Scientist: The target is a thioesterase domain-containing protein from Uruburuella: MSPNELQAFLHQNIPASAALGIRVNESAPEQVILCAPIARNCNHHHTVFGGSIALLATLCGWSLVHLRYPESGGRIVIQESNIRYLKPAPADLSAVCTPDDNTAWAACTQALAQRGKGRITLTCRLYSKGVLAAEFEGKYVVFAKET

The starting minibinder is: DLHAEFKRLREAARELAEEQMAKSKSKLKGKGKAKAKSEFISFLFGRFIVAAEEGMTADEFIAELRRELQ

Modelled complex:
């Protein structure tokens, strides 16, 4: 799925992504990069609103799971997440998800195939003006498509 | 094309991460090495997003990064 195709998919199926102006810079099974404009996501202090930071990170991990398991048809939920806000984000926000654990992916794939449900924990790092503004961890559940 | 520049950097990023790990006197192994590589790759893209907005190509960014890490 190209960046433009993933962006259209997100906007069509997750309307909040369109409302926040989310763009896709990269869409590969090994890496997803999403961006959000500060203009649609600012707080009173002219930095990116913490809720938009969490939403962008959530969607970044969600998108990567979708690209790894397109056969699930988007049957992906987040079960648990943690976010640490490290620094203010004074400009447009970028989320980078680049998975680092092939053993975890193999276990998720096996569980999905054998039990119809796989779990994967992903780390997403968020940058504004090249500075690490937040770090996110999401526990996702992916389901086999029901017939 | 900006998407092509991201793809080009992604294709080079694994090699750059391996080079960085090889230069380190700290010998990480297993999950610690994988985590450090992921962290380094994320850092590259956090910086490249800004550089690309200013018109820098992936090849120019890689060349500048290699000089910086010497």

All structures and binding effects here come from computation rather than measurement.

What do F6K, S42G and I49L do to the binder?

Colleague: Predicted affinity falls sharply, and no reliable binding mode emerges. In the starting binder, Phe6 on helix 1 rests against target Asn25 and Ile33, while Ser42 on helix 2 hydrogen-bonds to target Arg125 and Tyr127. Binder Ile49 only grazes the surface. Losing the ring or the hydroxyl could matter, but neither is isolated.

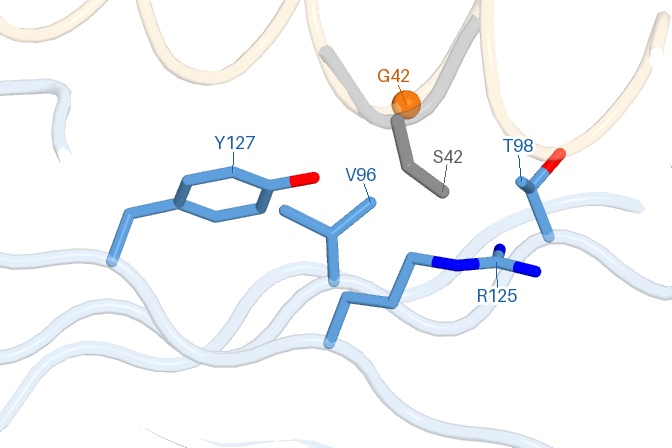
S42G overlaid on the earlier pose, with the old side chain gray, the new orange, and target Val96, Arg125 and Tyr127 blue. Dashes in these pictures mark polar contacts in a single prediction; the description keeps to bonds found in a majority of the models.

Scientist: What about H3L with S42L?

Colleague: That ranks far lower, with no convincing placement. Binder His3 ordinarily touches target Pro3 and hydrogen-bonds to the target's Asn25 backbone. Leucine cannot supply a side-chain hydrogen bond at either position, which may explain the loss.

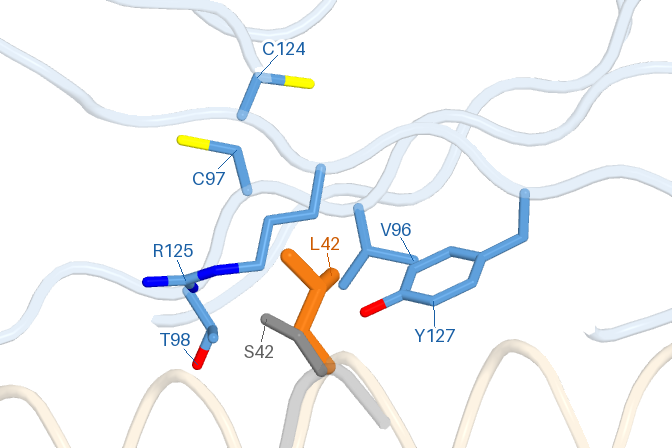
S42L on the earlier pose, near target Val96, Arg125 and Tyr127.

Scientist: And F6L, R10F and I41K?

Colleague: A large predicted loss, leaving the complex uncertain. Binder Arg10 on helix 1 forms salt bridges with target Glu26 and Glu30, which phenylalanine cannot reproduce. The other changes remove the binder's Phe6 ring and put a charge where its Ile41 meets target Thr98.

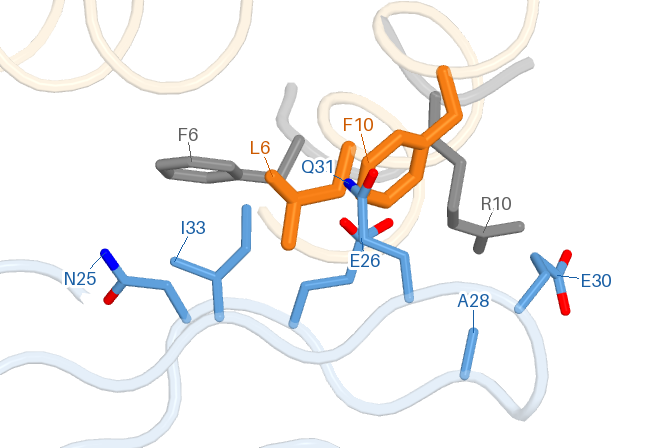
R10F and F6L on the earlier pose, near target Glu26, Glu30 and Ile33.

Scientist: How do F6Y, G46D and I49W fare?

Colleague: They rank far lower, without a dependable pose. Binder Gly46 and Ile49 barely reach the target, with the glycine near target Tyr127 and Gly130. Larger side chains might crowd helix 2 away, though no single change can be blamed.

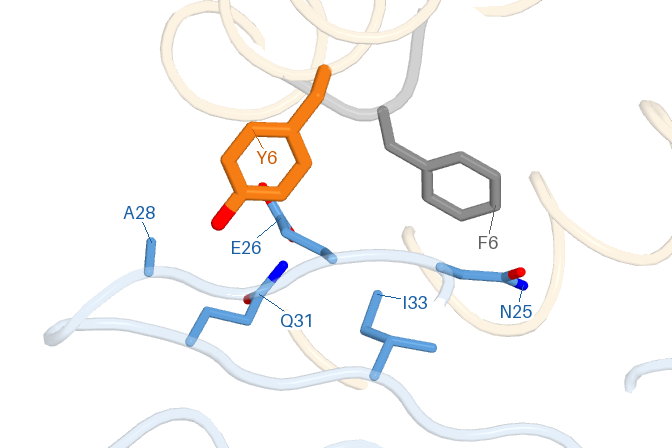
F6Y on the earlier pose, near target Asn25 and Ile33.

Scientist: What happens with F6K, R10N and E39A?

Colleague: The predicted effect is strongly negative, and the placement is unresolved. Removing binder Glu39 should ease repulsion from target Glu135, but any relief seems outweighed by losing its contact with target Arg125, or helix 1's ring and salt bridges.

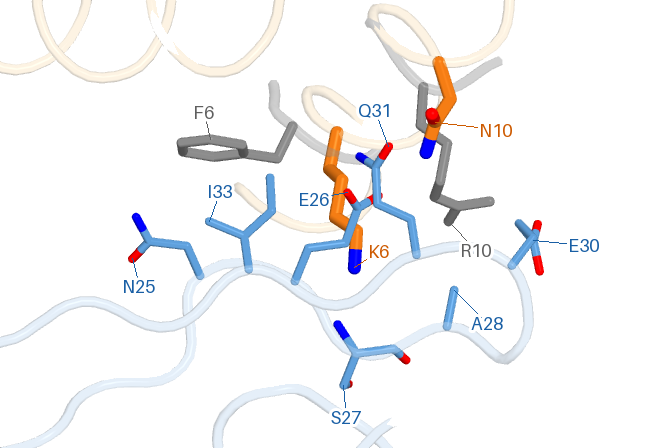
R10N and F6K on the earlier pose, near target Asn25, Glu26 and Glu30.

Scientist: And R10F with G46K?

Colleague: Predicted affinity falls steeply, with no trustworthy complex. The binder loses the charge facing target Glu26 and Glu30, and gains a long lysine near target Tyr127, where room may be limited.

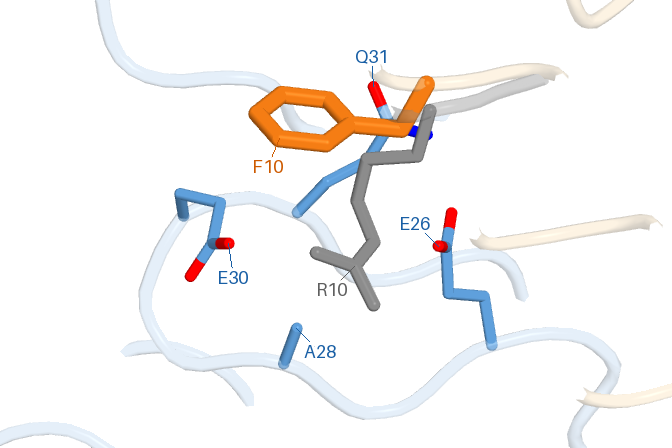
R10F on the earlier pose, near target Glu26 and Glu30.

Scientist: What about F6L and R10G?

Colleague: This variant ranks far lower and has no clear binding mode. Glycine removes the binder's Arg10 salt bridges and tends to destabilize helices, while leucine may cover target Asn25 and Ile33 less well than a ring.

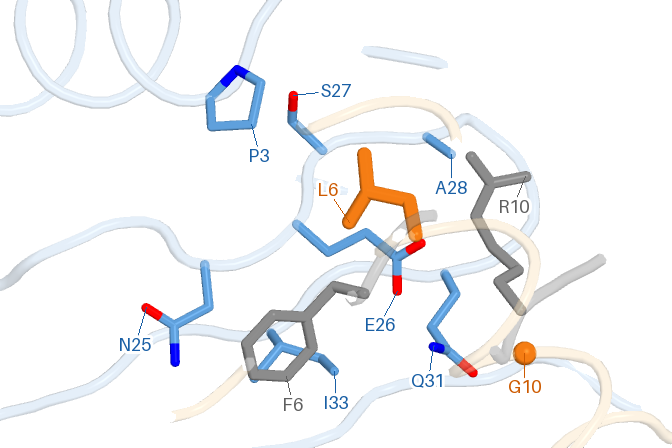
F6L and R10G on the earlier pose, near target Asn25, Glu26 and Ile33.

Scientist: How do K31Y, E39Q and V50T compare?

Colleague: They rank lower, so the starting design remains the incumbent. Binder Tyr31 reaches target Asn102, and binder Gln39 still touches target Arg125. However, binder Thr50 only brushes target Lys129, where valine sits snugly, and binder Arg10 loses packing against target Ala28 and Glu30. Those losses may outweigh the additions.

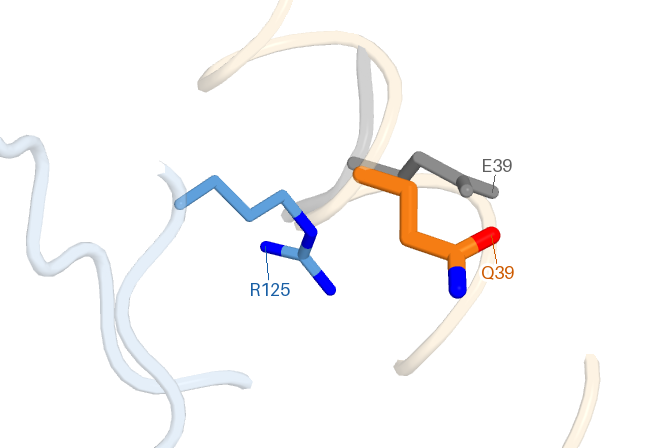
E39Q beside target Arg125.

Scientist: What do F6Y and I49Q do?

Colleague: Predicted affinity rises, making this the incumbent. Binder Tyr6 keeps the ring against target Asn25 and Ile33 and adds a hydrogen bond to that asparagine. Binder Gln49 settles against target Ser94. Either could help, and the result suggests that F6Y is not the main problem when combined with G46D and I49W.

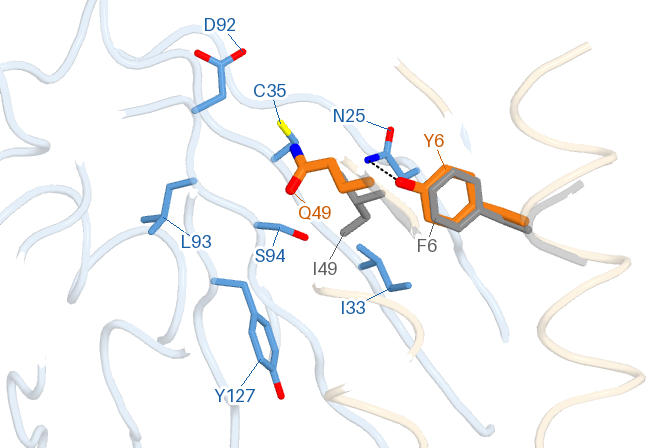
F6Y and I49Q with target Asn25, Ile33 and Ser94.

Scientist: And A4E with F43D?

Colleague: The predicted effect is negative. Binder Asp43 gains a salt bridge to target Arg125 and further contact with target Tyr127, while binder Glu4 makes no lasting contact. Binder Tyr6 loses its hydrogen bond to target Asn25, but the contacts do not clearly explain the drop.

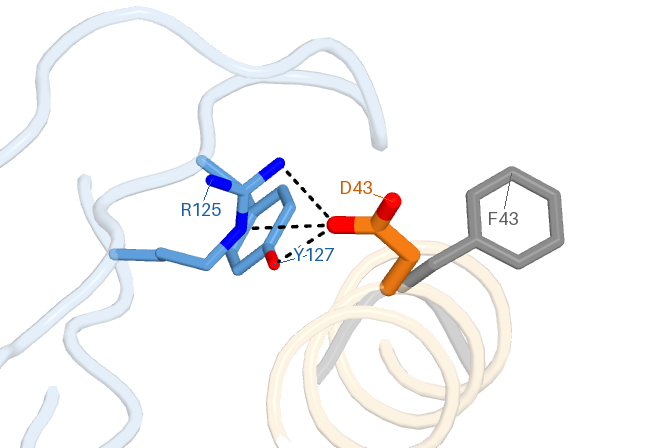
F43D beside target Arg125 and Tyr127.

Scientist: What about H3I and E39W?

Colleague: A large predicted loss, with the pose in doubt. In the incumbent, His3 hydrogen-bonds to the target's Val24 backbone and Glu39 forms a salt bridge with target Arg125. These hydrophobic replacements probably suit neither polar partner.

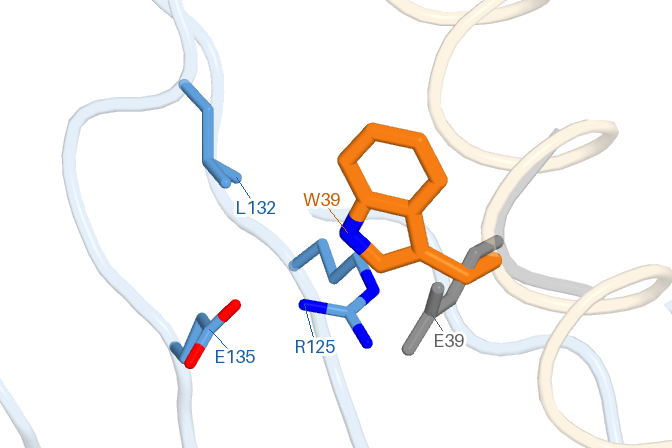
E39W near target Arg125, Leu132 and Glu135.

Scientist: How do H3R, R10F and Q49A fare?

Colleague: They rank far lower, and no credible placement appears. Phenylalanine cannot pair with target Glu26 and Glu30, and alanine offers less to target Ser94. An arginine at binder position 3 apparently does not compensate.

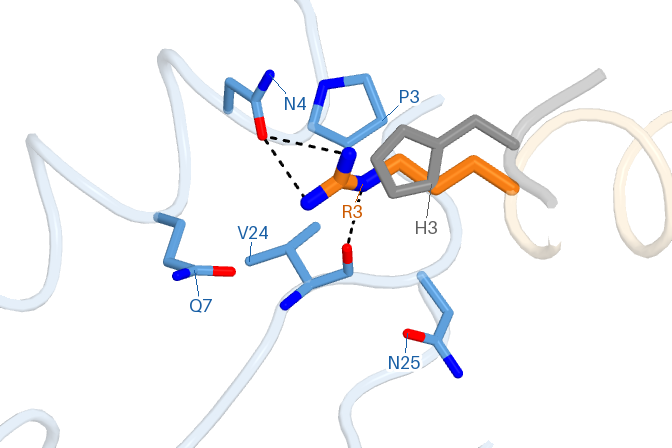
H3R near target Pro3, Val24 and Asn25.

Scientist: What happens with F45M and G46A?

Colleague: Predicted affinity falls. Binder Phe45 on helix 2 spans target Gln31, Ile33 and Val96, whereas methionine misses the isoleucine. Binder Ala46 meets target Tyr127, but binder His3 and Tyr6 lose their hydrogen bonds to target Val24 and Asn25. The broad ring may cover these strands better, or the added methyl may shift the binder.

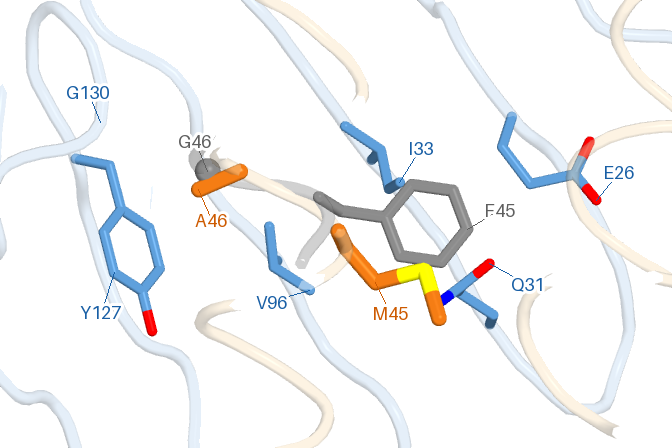
F45M and G46A with target Gln31, Ile33, Val96 and Tyr127.

Scientist: And K31F, K35T and Q49E?

Colleague: The predicted effect is strongly negative, leaving the geometry uncertain. The incumbent's Lys31 forms a salt bridge with target Asp101, and its Lys35 skims target Asp100. Removing both positive charges while adding a negative one near target Asp92 is plausibly a poor match for these acidic residues.

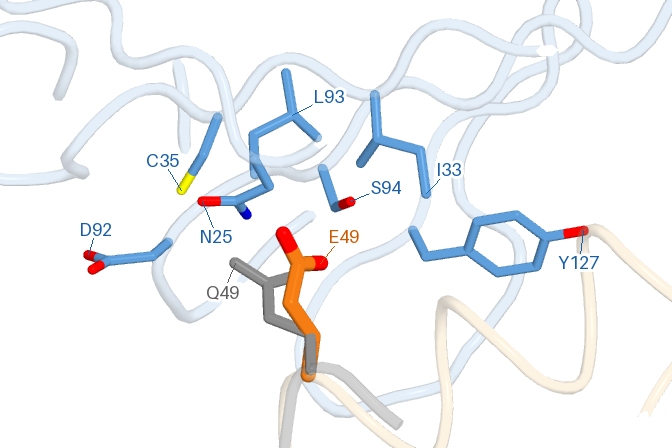
Q49E on the earlier pose, near target Ile33, Asp92 and Ser94.

Scientist: How do K37R, F43N and Q49V compare?

Colleague: This variant ranks higher and becomes the incumbent. Binder Arg37 forms a salt bridge with target Asp100, where lysine has no regular partner. Binder Asn43 keeps the backbone hydrogen bond to target Tyr127 and adds packing and a side-chain hydrogen bond, much as aspartate does but without the charge. Binder Val49 retains contact with target Ser94. The new polar contacts may explain the predicted gain, though none is isolated.

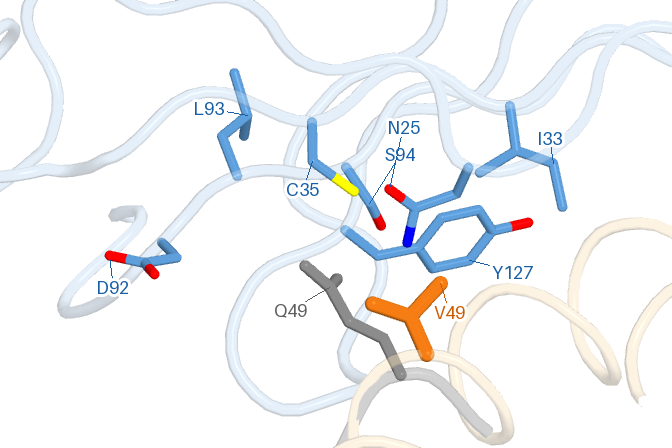
Q49V near target Ile33, Asp92 and Ser94.

Scientist: What about Y6T, R14K and F45M?

Colleague: A large predicted loss. Binder Thr6 touches only target Glu26, giving up tyrosine's contacts with target Asn25 and Ile33. Binder Met45 loses target Gln31, and binder position 14 makes no lasting contact either way. Since the other F45M variant suffers less, the missing tyrosine is the likelier main cause.

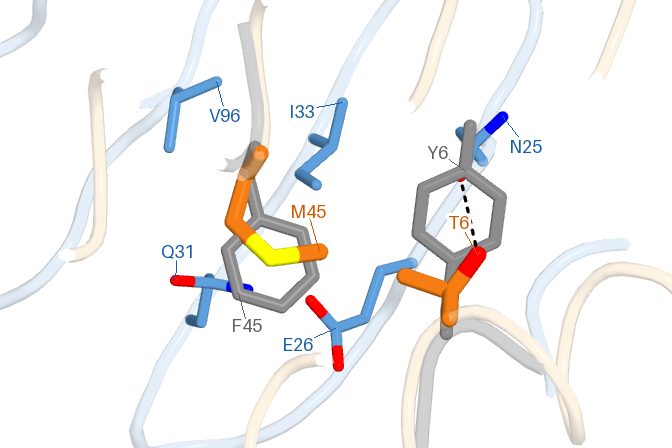
F45M and Y6T with target Asn25, Glu26, Gln31, Ile33 and Val96.

Scientist: And G46A with V49M?

Colleague: They rank lower. Binder Ala46 leans on target Tyr127 and binder Met49 extends to target Ile33. Yet binder Ser42 loses its backbone hydrogen bond to that tyrosine, and binder Phe45 and His3 lose target Val96 and Pro3, respectively. The extra bulk may unseat existing contacts.

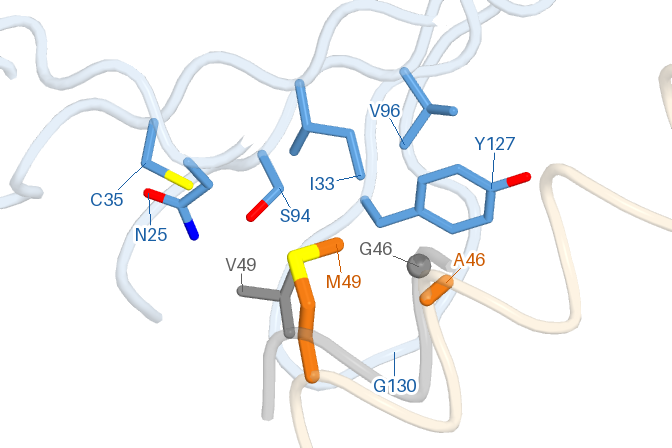
V49M and G46A with target Ile33, Ser94, Val96 and Tyr127.

Scientist: What do R10M, N43Y and R47E do?

Colleague: Predicted affinity falls sharply, and the binder sits differently. Its Met10 has no stable partner, so the salt bridge to target Glu26 is gone. Binder Tyr43 spreads across target Ser94, Val96, Tyr127 and Gly130, and binder Glu47 hydrogen-bonds to that serine. These contacts belong to the altered pose and apparently do not make up for what is lost.

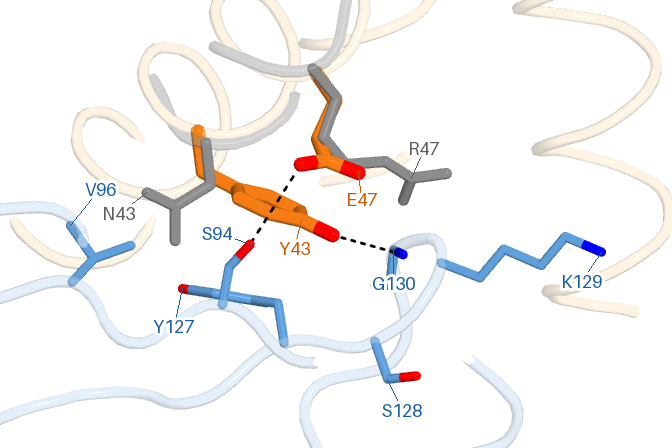
N43Y and R47E near target Ser94, Val96, Tyr127 and Gly130, with the old binder overlaid on the new pose.

Scientist: Which design ranks highest overall?

Colleague: The one carrying F6Y, K37R, F43N and I49V relative to the start, whose interface is confidently predicted: DLHAEYKRLREAARELAEEQMAKSKSKLKGKGKAKARSEFISNLFGRFVVAAEEGMTADEFIAELRRELQ

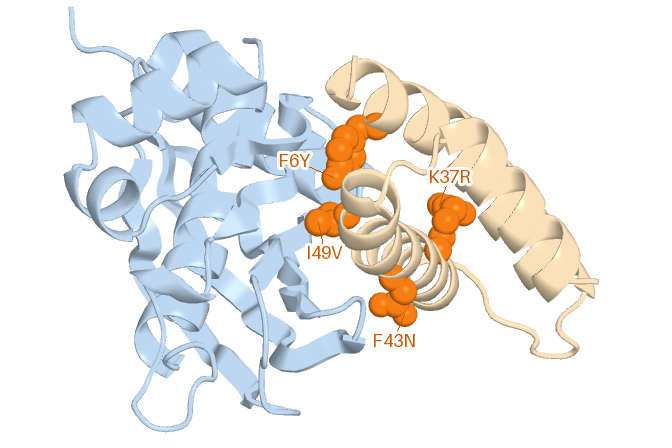
The final complex, with the target pale blue, the binder pale orange and the side chains that differ from the start as orange spheres.

Scientist: What does this target want from a binder?

Colleague: On binder helix 1, the predictions favor an aromatic ring at position 6 over target Asn25 and Ile33, with tyrosine adding a hydrogen bond. They also favor keeping binder Arg10 opposite target Glu26 and binder His3 beside target Pro3.

On helix 2, they favor binder Phe45 across target Gln31, Ile33 and Val96, and small, neutral polar side chains, binder Ser42 and Asn43, at target Tyr127. Binder Arg37 and Glu39 complement the charges of target Asp100 and Arg125, while valines at binder positions 49 and 50 meet target Ser94 and Lys129.

They disfavor removing either ring, enlarging binder Gly46, stripping positive charges near the target's acidic residues, and replacing polar contacts with hydrophobic ones. Every variant combines changes, so each single-position preference remains an inference.